The target is a SWIM-type domain-containing protein from Natrialbaceae: MAAAESAHDPTAGIDEATLTRDRRGAEQPMGIWRIAERLWGVGSGSGSEYSEYVVDLRAGRCTCDDWMHRGKPGSGQIARCKHSARVLMALGRIRPPADADVDRALEAQRTRWSQ

The starting design is a 92-residue minibinder: MREELEKALKVVEEAMEMVKKNPGPSPELKEHIRLLRKYGVRMVMDPKAGEELAERYLEAVEKLGEALGEKNYEVLYEILEDFRDFVVEALQ

Predicted complex (target, then binder):
């Protein structure tokens, strides 16, 4: 596939499946914390469904099942999972989808972590 | 961190035996690989783990997932061996 040519479109090069993950990353409640310069922890879910994941920003990978099955290690349907999207949004590297009902914790995370 | 690496060693050795005895898909093999990811997540959360060890572990686990998804059990066995050797080295 030829590289996308739109430099100003924040959704350039993003397919629908990845956009769905971006929306989930913006809307679902998640905690994040910095483990190391490029490694981030993400907590997601509630009660007995709570789980923790590691996002490696340099490699663009996550330890979650969605990434393993639908990202590069699997089918390659998505460029990132919702956990990576959350961290990227918190750092100001990507914007939440314009119509997303943004999680309150993300606003606090952006205030803390984005320049 | 040592505890998680010791658990990972046992799990990878069991996965190697499964693949050697019965190369093919199984829920047990998938669960063993998921456990290797889980131990890595818990280990990397330890601030003393260090970024290099964490990066190597996460990359190794991703290669295991790729091999399992491609259903190439000769390659999967080789990657499990490399993973086992990495864990042994890290335990030194």
């Amino acid at each position: 596939m030829a590289a996308a040519e739109s430099a100003h479109d924040p959704t350039a090069g993003i397919d629908e499946a990845t956009l769905t993950r971006d929306r989930r990353g913006a809307e679902q409640p998640m905690g994040i914390w910095r483990i190391a310069e490029r490694l981030w922890g993400v907590g997601s879910g509630s009660g007995s469904e709570y789980s923790e994941y590691v996002v490696d920003l340099r490699a663009g990978r996550c330890t979650c099942d969605d990434w393993m099955h639908r990202g590069k290690p699997g089918s390659g349907q998505i460029a990132r999972c919702k956990h990576s999207a959350r961290v990227l949004m918190a750092l100001g590297r990507i914007r939440p989808p314009a119509d997303a009902d943004v999680d309150r914790a993300l606003e606090a995370q952006r205030t803390r972590w984005s320049q | 961190m040592r505890e998680e690496l010791e658990k990972a060693l046992k799990v990878v050795e069991e996965a190697m035996e499964m693949v050697k005895k019965n190369p093919g898909p199984s829920p047990e093999l998938k669960e063993h690989i998921r456990l290797l990811r889980k131990y890595g997540v818990r280990m990397v959360m330890d601030p003393k783990a260090g970024e290099e060890l964490a990066e190597r572990y996460l990359e190794a686990v991703e290669k295991l997932g790729e091999a399992l998804g491609e259903k190439n059990y000769e390659v999967l066995y080789e990657i499990l061996e490399d993973f086992r050797d990495f864990v042994v080295e890290a335990l030194q």

The binder's second and third helices face target strands carrying Trp33, Ile35, Val54 and Arg61, and loops carrying Arg38, Thr63 and Pro73. Target Asp65 and Met68 sit on a nearby helix. All structures and binding changes here are computed, not measured. Each mutant is built on and compared with the working design, the best so far.

## Mutant 1: A54L

Problem: Binder Ala54, on helix 3, grazes target Leu39. Would A54L hurt binding?

Solution: Yes, it's predicted to hurt. No reliable pose emerges; leucine may be too bulky here.

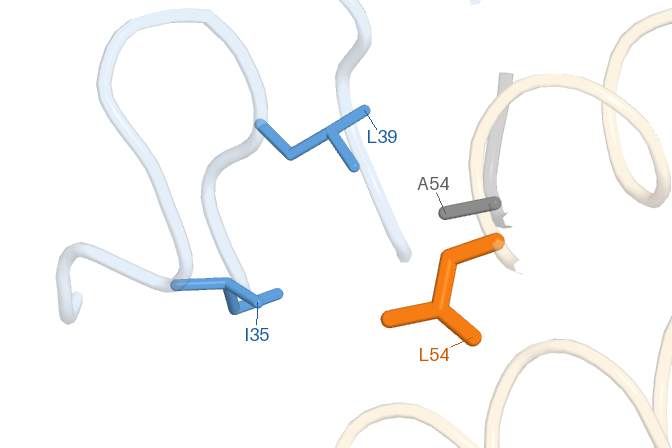
A54L near Ile35 and Leu39, with the old side chain gray, the new orange and target residues blue. Only one of the repeated predictions is pictured each time, with dashes for its possible hydrogen bonds; the description keeps to bonds found in a majority of the models.

## Mutant 2: V41M

Problem: Binder Val41, on helix 2, rests against target Val54 and Thr63. What verdict would you give V41M?

Solution: Unfavourable; predicted binding goes down. Docking is uncertain, perhaps because the longer methionine crowds the interface.

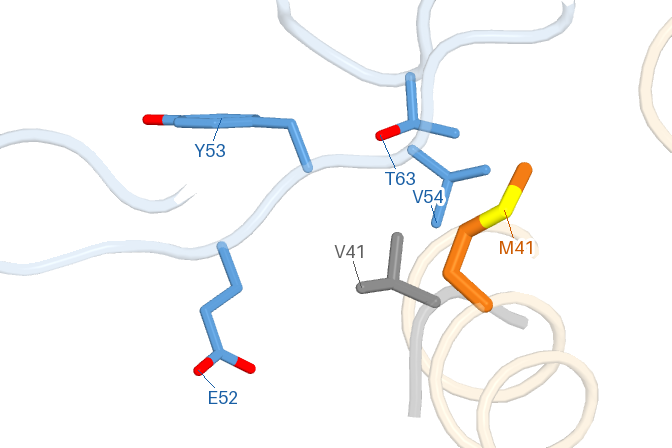
V41M beside target Val54 and Thr63.

## Mutant 3: R37K+V44G+E51I

Problem: On binder helix 2, Arg37 hydrogen-bonds to target Thr63's backbone, pairs with Asp65 and touches Met68, while Val44 meets target Ile35 and Val54. On helix 3, Glu51 contacts target Ala36 and Arg38. Is R37K+V44G+E51I worth keeping?

Solution: No, modelled binding declines, with no dependable pose. Glycine offers little packing and isoleucine cannot form salt bridges, but neither effect is isolated.

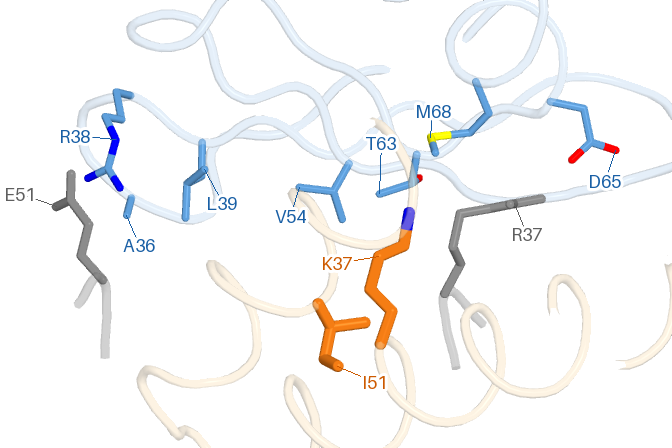
R37K and E51I overlaid on the earlier pose, near target Arg38, Thr63 and Asp65.

## Mutant 4: R37Q+E51D

Problem: Binder Arg37 and Glu51 form salt bridges with target Asp65 and Arg38, respectively. How does R37Q+E51D change binding?

Solution: It erodes predicted binding and leaves the placement unclear. Neutral glutamine and shorter aspartate could each weaken a pairing.

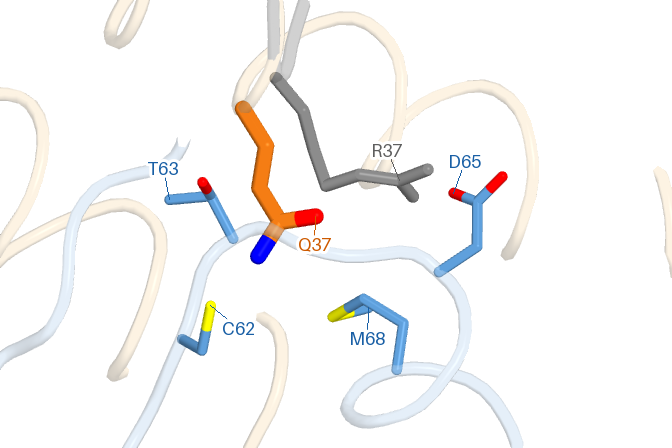
R37Q beside target Thr63, Asp65 and Met68.

## Mutant 5: M45N+E51K+E55D

Problem: Binder Met45 (helix 2) covers target Trp33, Ile35 and Gly41. Binder Glu51 and Glu55 (helix 3) pair with target Arg38, Glu55 also with Arg58. Does M45N+E51K+E55D favour or disfavour binding?

Solution: It disfavours computed binding, giving no trustworthy pose. Lost hydrophobic packing or a lysine facing arginine could be responsible.

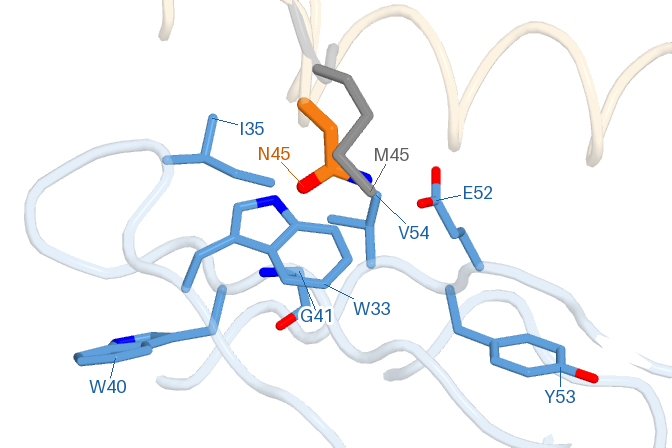
M45N overlaid on the earlier pose, near target Trp33 and Ile35.

## Mutant 6: R37E

Problem: Binder Arg37 engages target Thr63, Asp65 and Met68. Would R37E hurt how the binder sticks?

Solution: Yes, it's expected to hurt. The pose is unresolved; glutamate plausibly repels target Asp65.

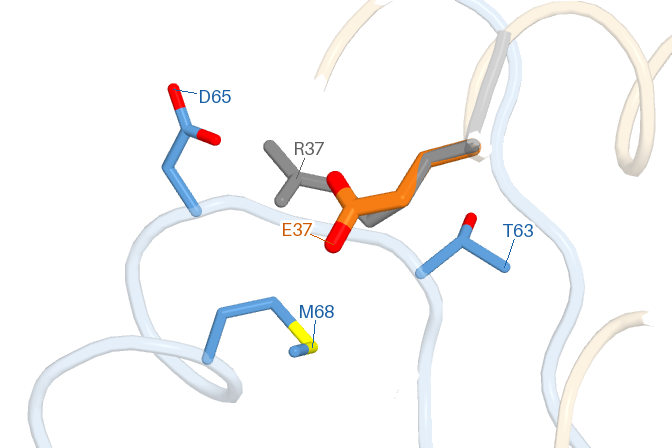
R37E overlaid on the earlier pose, near target Asp65 and Met68.

## Mutant 7: R37L

Problem: Binder Arg37 still meets target Thr63, Asp65 and Met68. What is your verdict on R37L?

Solution: Favourable; predicted binding goes up, and R37L enters the working design. Leucine keeps only the Met68 contact, a plausible hydrophobic match. Binder Ile33, Arg42 and Met45 gain target Met68, Glu52 and Tyr53, respectively, perhaps offsetting packing lost by binder Val41 and Val44.

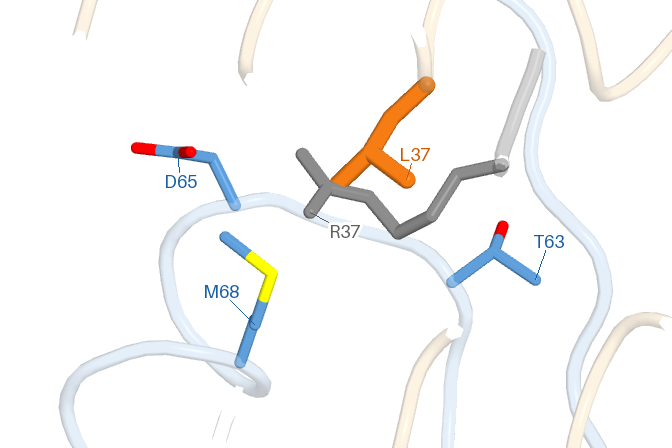
R37L beside target Thr63, Asp65 and Met68.

## Mutant 8: L37E+E51K

Problem: Binder Leu37 leans on target Met68, and binder Glu51 contacts target Arg38 and Leu39. Would L37E+E51K be worth keeping?

Solution: No, predicted binding declines sharply, without a convincing pose. Both new side chains may face like charges, at target Asp65 and Arg38.

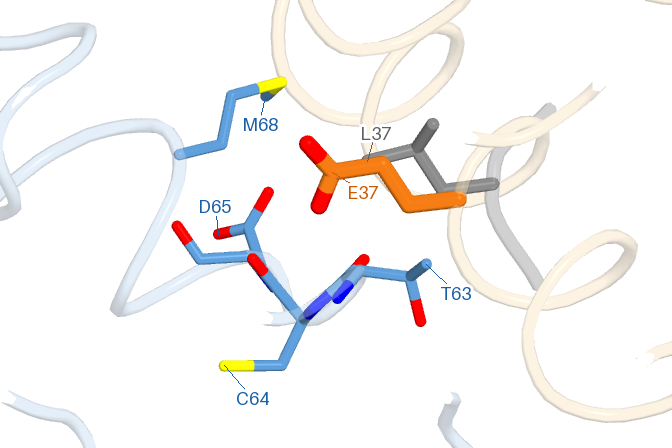
L37E overlaid on the earlier pose, near target Asp65 and Met68.

## Mutant 9: M45D+E55D

Problem: Binder Met45 touches target Trp33, Glu52, Tyr53 and Val54. Binder Glu55 pairs with target Arg38, Arg58 and Arg61, close to Asp56. What does M45D+E55D do to binding?

Solution: It severely erodes modelled binding, and no clear pose results. A likely cost is placing aspartate on a largely hydrophobic patch beside target Glu52.

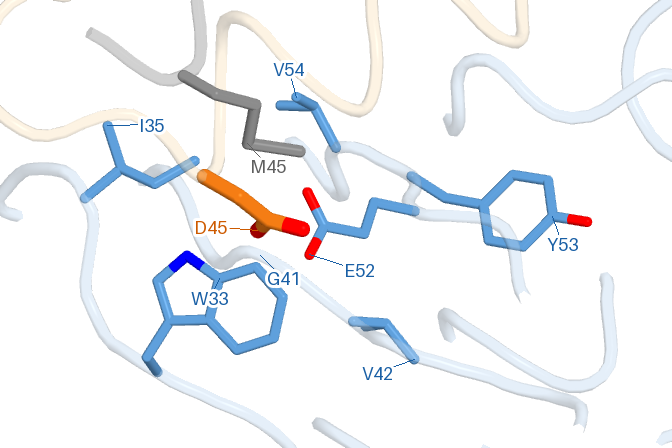
M45D overlaid on the earlier pose, near target Trp33 and Glu52.

## Mutant 10: K30E+E55D

Problem: Binder Lys30, on helix 2, brushes target His69, while binder Glu55 pairs with those same arginines. Does K30E+E55D favour or disfavour binding?

Solution: It favours predicted binding, and both substitutions carry forward. Binder Glu30 hydrogen-bonds to target His69, Asp55 preserves the salt bridges, and binder Val41 regains target Thr63. Either substitution could explain the gain.

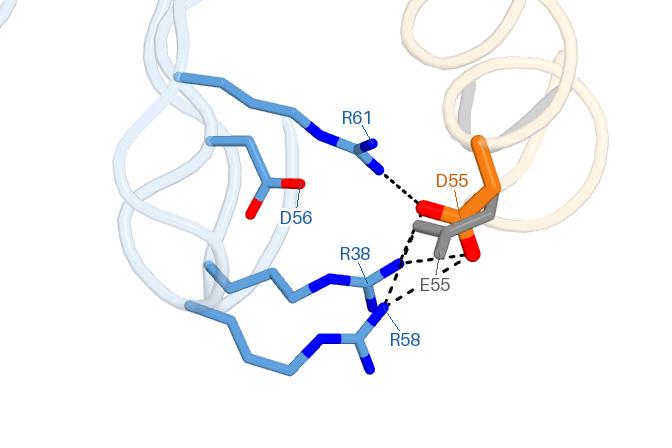
E55D among target Arg38, Asp56, Arg58 and Arg61.

## Mutant 11: R42I+V61K+E62S

Problem: Binder Arg42 (helix 2) pairs with target Glu52. On binder helix 3, Val61 touches target Met68, and Glu62 meets target Arg61 and Pro73. What verdict does R42I+V61K+E62S get?

Solution: Unfavourable; computed binding drops steeply and the pose is uncertain. Removing salt-bridging groups and charging a hydrophobic contact may both contribute.

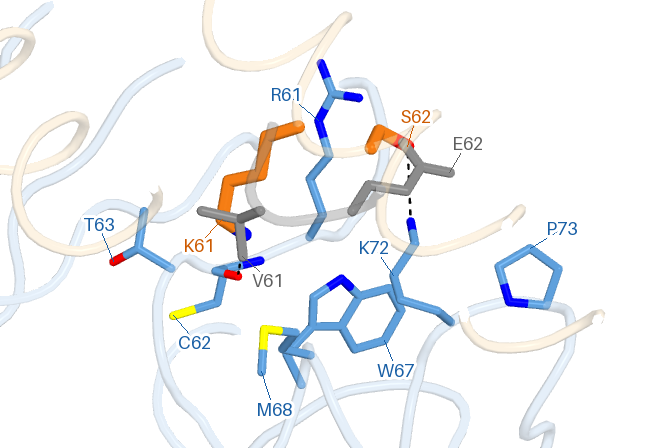
V61K and E62S near target Arg61, Met68 and Pro73.

## Mutant 12: E62F

Problem: Binder Glu62 forms a salt bridge with target Arg61 and rests on Pro73. Is E62F worth keeping?

Solution: No, predicted binding declines. The ring lies against target Arg61, Cys62, Thr63 and Met68, but binder Glu30 loses target His69, and binder Ile33 and Leu37 lose Met68. Fitting it in seems to disturb helix 2's contacts.

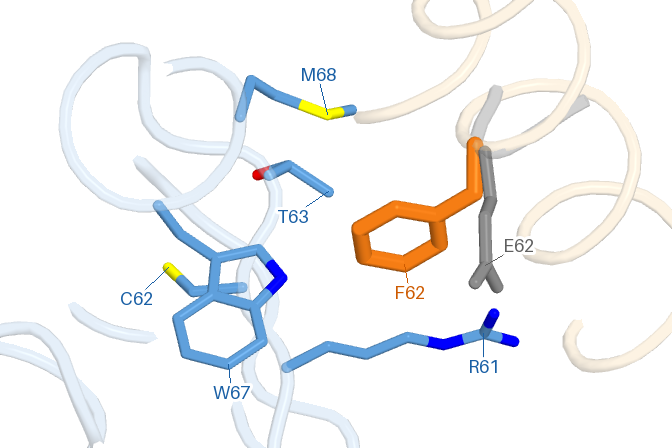
E62F near target Arg61, Thr63 and Met68, with the old binder overlaid on the new pose.

## Mutant 13: L37R+L58A+E62F

Problem: Binder Leu37 touches target Met68. Binder Leu58 (helix 3) covers target Asp56, Arg61, Cys62 and Thr63, and binder Glu62 meets target Arg61 and Pro73. How does L37R+L58A+E62F change binding?

Solution: It greatly boosts predicted binding and becomes the working design. The pose shifts: Phe62 takes over Leu58's former patch, Ala58 meets target Leu39, and Arg37 again bonds to target Thr63's backbone, though binder Glu30, Ile33 and Arg42 lose contacts. Alanine may make room for a ring that was unhelpful alone, but its contribution is not isolated.

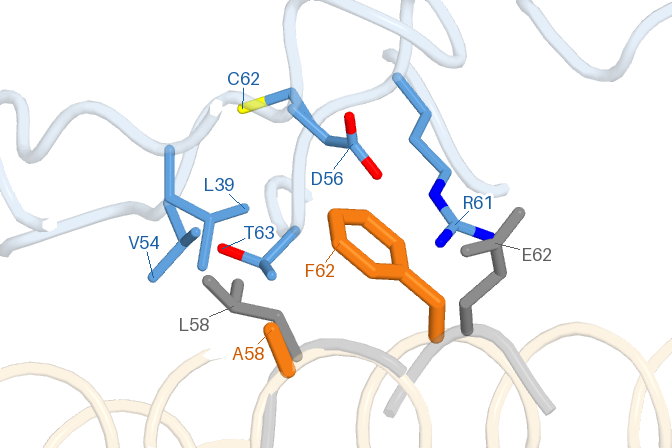
E62F and L58A near target Leu39, Asp56 and Arg61, with the old binder overlaid on the new pose.

## Mutant 14: E59K

Problem: Binder Glu59, on helix 3, now pairs with target Arg61. What does E59K do to binding?

Solution: It leaves predicted binding about as is, so Glu59 stays. Lysine only skims Arg61, but new packing by binder Val41, Phe62 and Glu66 may compensate.

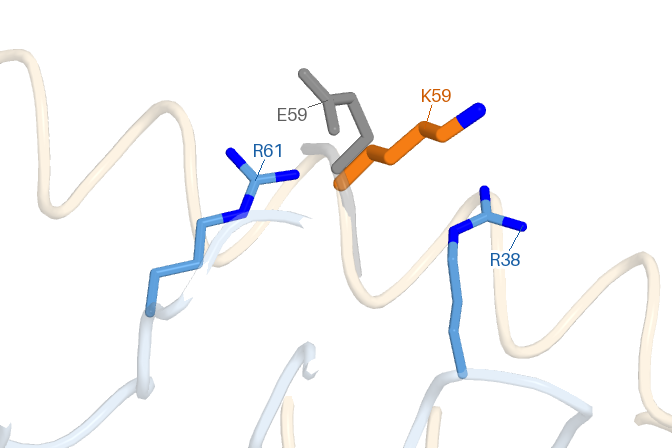
E59K beside target Arg38 and Arg61.

## Mutant 15: E51K+A54L+G69A

Problem: On binder helix 3, Glu51 contacts target Arg34 and Ala36, Ala54 grazes target Ile35 and Leu39, and Gly69 brushes target Lys72. Does E51K+A54L+G69A favour or disfavour binding?

Solution: It strongly disfavours modelled binding. Binder Leu54 and Ala69 gain packing, but Lys51 lands near target Arg58, and the shifted pose breaks binder Arg37's bond to target Thr63. Repulsion and crowding are plausible causes.

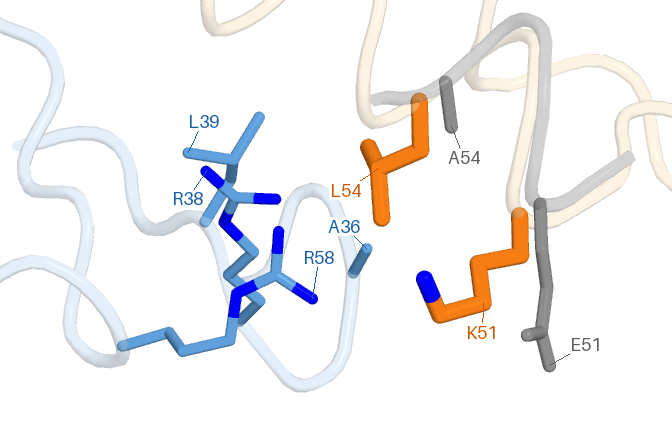
E51K and A54L near target Arg38, Leu39 and Arg58, with the old binder overlaid on the new pose.

## Mutant 16: M45I

Problem: Binder Met45 spans target Trp33, Ile35, Gly41, Glu52 and Tyr53. Would M45I hurt binding?

Solution: No, it's actually predicted to help, and it is kept. Isoleucine touches just Trp33 and Glu52, while binder Phe62, Glu66 and Leu68 gain target Val54, Pro73 and Met68, respectively. A more compact hydrophobic residue may let helix 3 settle better.

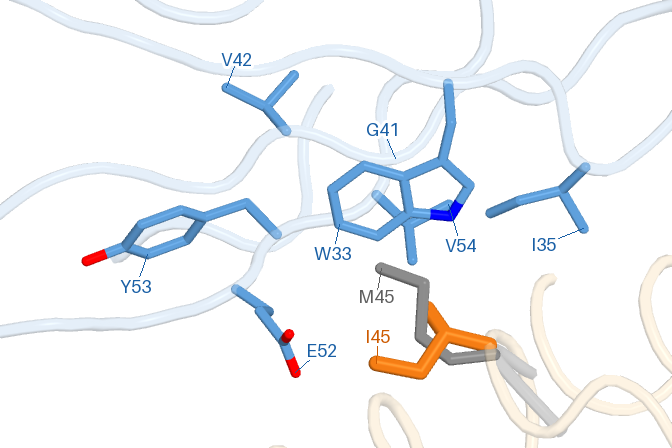
M45I beside target Trp33, Ile35 and Glu52.

## Mutant 17: E70P

Problem: Binder Glu70, on helix 3, rests on target Pro73, their backbones hydrogen-bonded. What verdict would you give E70P?

Solution: Unfavourable; predicted binding goes down. The new proline makes no lasting contact, and binder Phe62 and Glu66 lose target Val54 and Pro73. Proline probably distorts the local backbone.

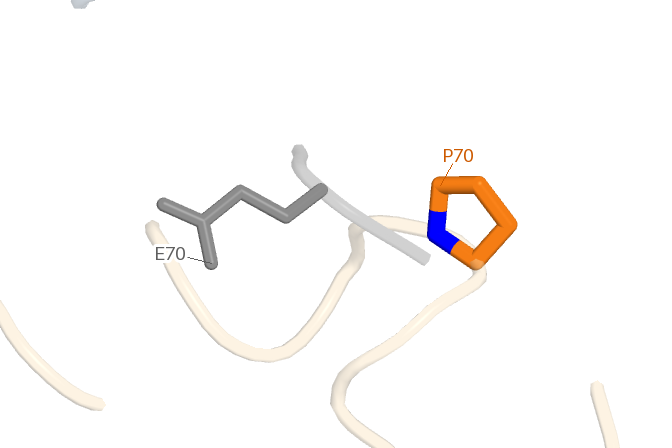
E70P with the old binder overlaid on the new pose and no target residue close enough to draw.

## Mutant 18: F62K

Problem: Binder Phe62 covers target Val54, Asp56, Arg61, Cys62 and Thr63. Would F62K be worth keeping?

Solution: No, computed binding declines drastically, with no credible pose. Lysine presumably cannot replace the ring's broad packing and may repel target Arg61.

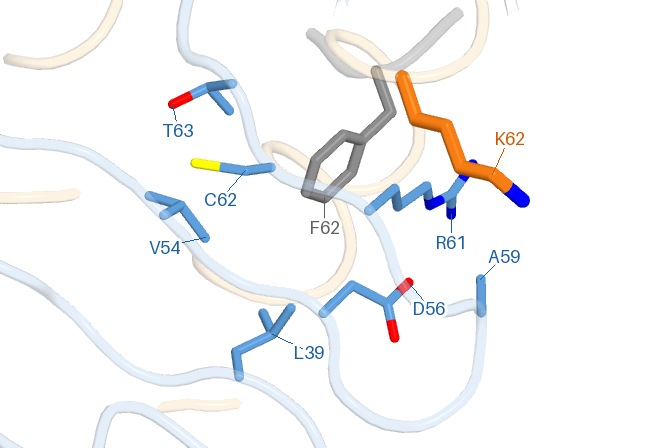
F62K overlaid on the earlier pose, near target Val54, Asp56 and Arg61.

## Mutant 19: V61A

Problem: Binder Val61 sits against target Thr63. How does V61A change binding?

Solution: It erodes predicted binding. Alanine scarcely reaches Thr63, suggesting that valine's extra bulk supplies useful packing.

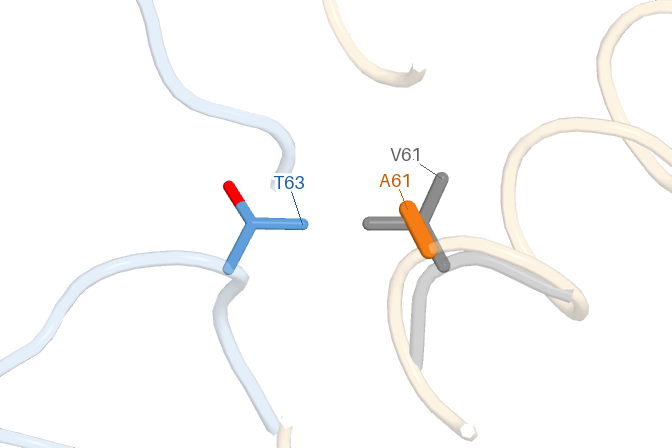
V61A beside target Thr63.

## What this target wants

The best design is mutant 16, carrying K30E+M45I+E55D+L58A+E62F, with a confidently modelled interface and far better predicted binding than the start: MREELEKALKVVEEAMEMVKKNPGPSPELEEHIRLLRKYGVRMVIDPKAGEELADRYAEAVFKLGEALGEKNYEVLYEILEDFRDFVVEALQ

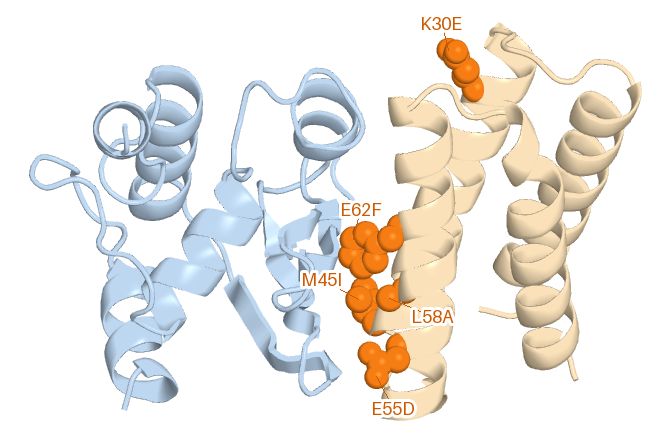
The final complex, with the target pale blue, the binder pale orange and side chains that differ from the start as orange spheres.

On binder helix 3, the predictions favour an aromatic Phe62 over the target patch around Val54 and Cys62, accompanied by a small Ala58 and by Val61 against target Thr63. Acidic residues at binder positions 51 and 55 appear to suit the nearby target arginines, while position 59 tolerates lysine.

On helix 2, they favour compact hydrophobic Val41, Val44 and Ile45 across target Trp33, Ile35 and Val54. Binder position 37 depends on context: leucine does better in the starting design, but the final pose uses arginine to reach target Thr63, Asp65 and Met68.

The predictions argue against glutamate at binder position 37, extra bulk at 41 or 54, alanine at 61, lysine at 62 and proline at 70. Polar residues at 45 and lysine at 51 also look unfavourable, though they appear only alongside other substitutions.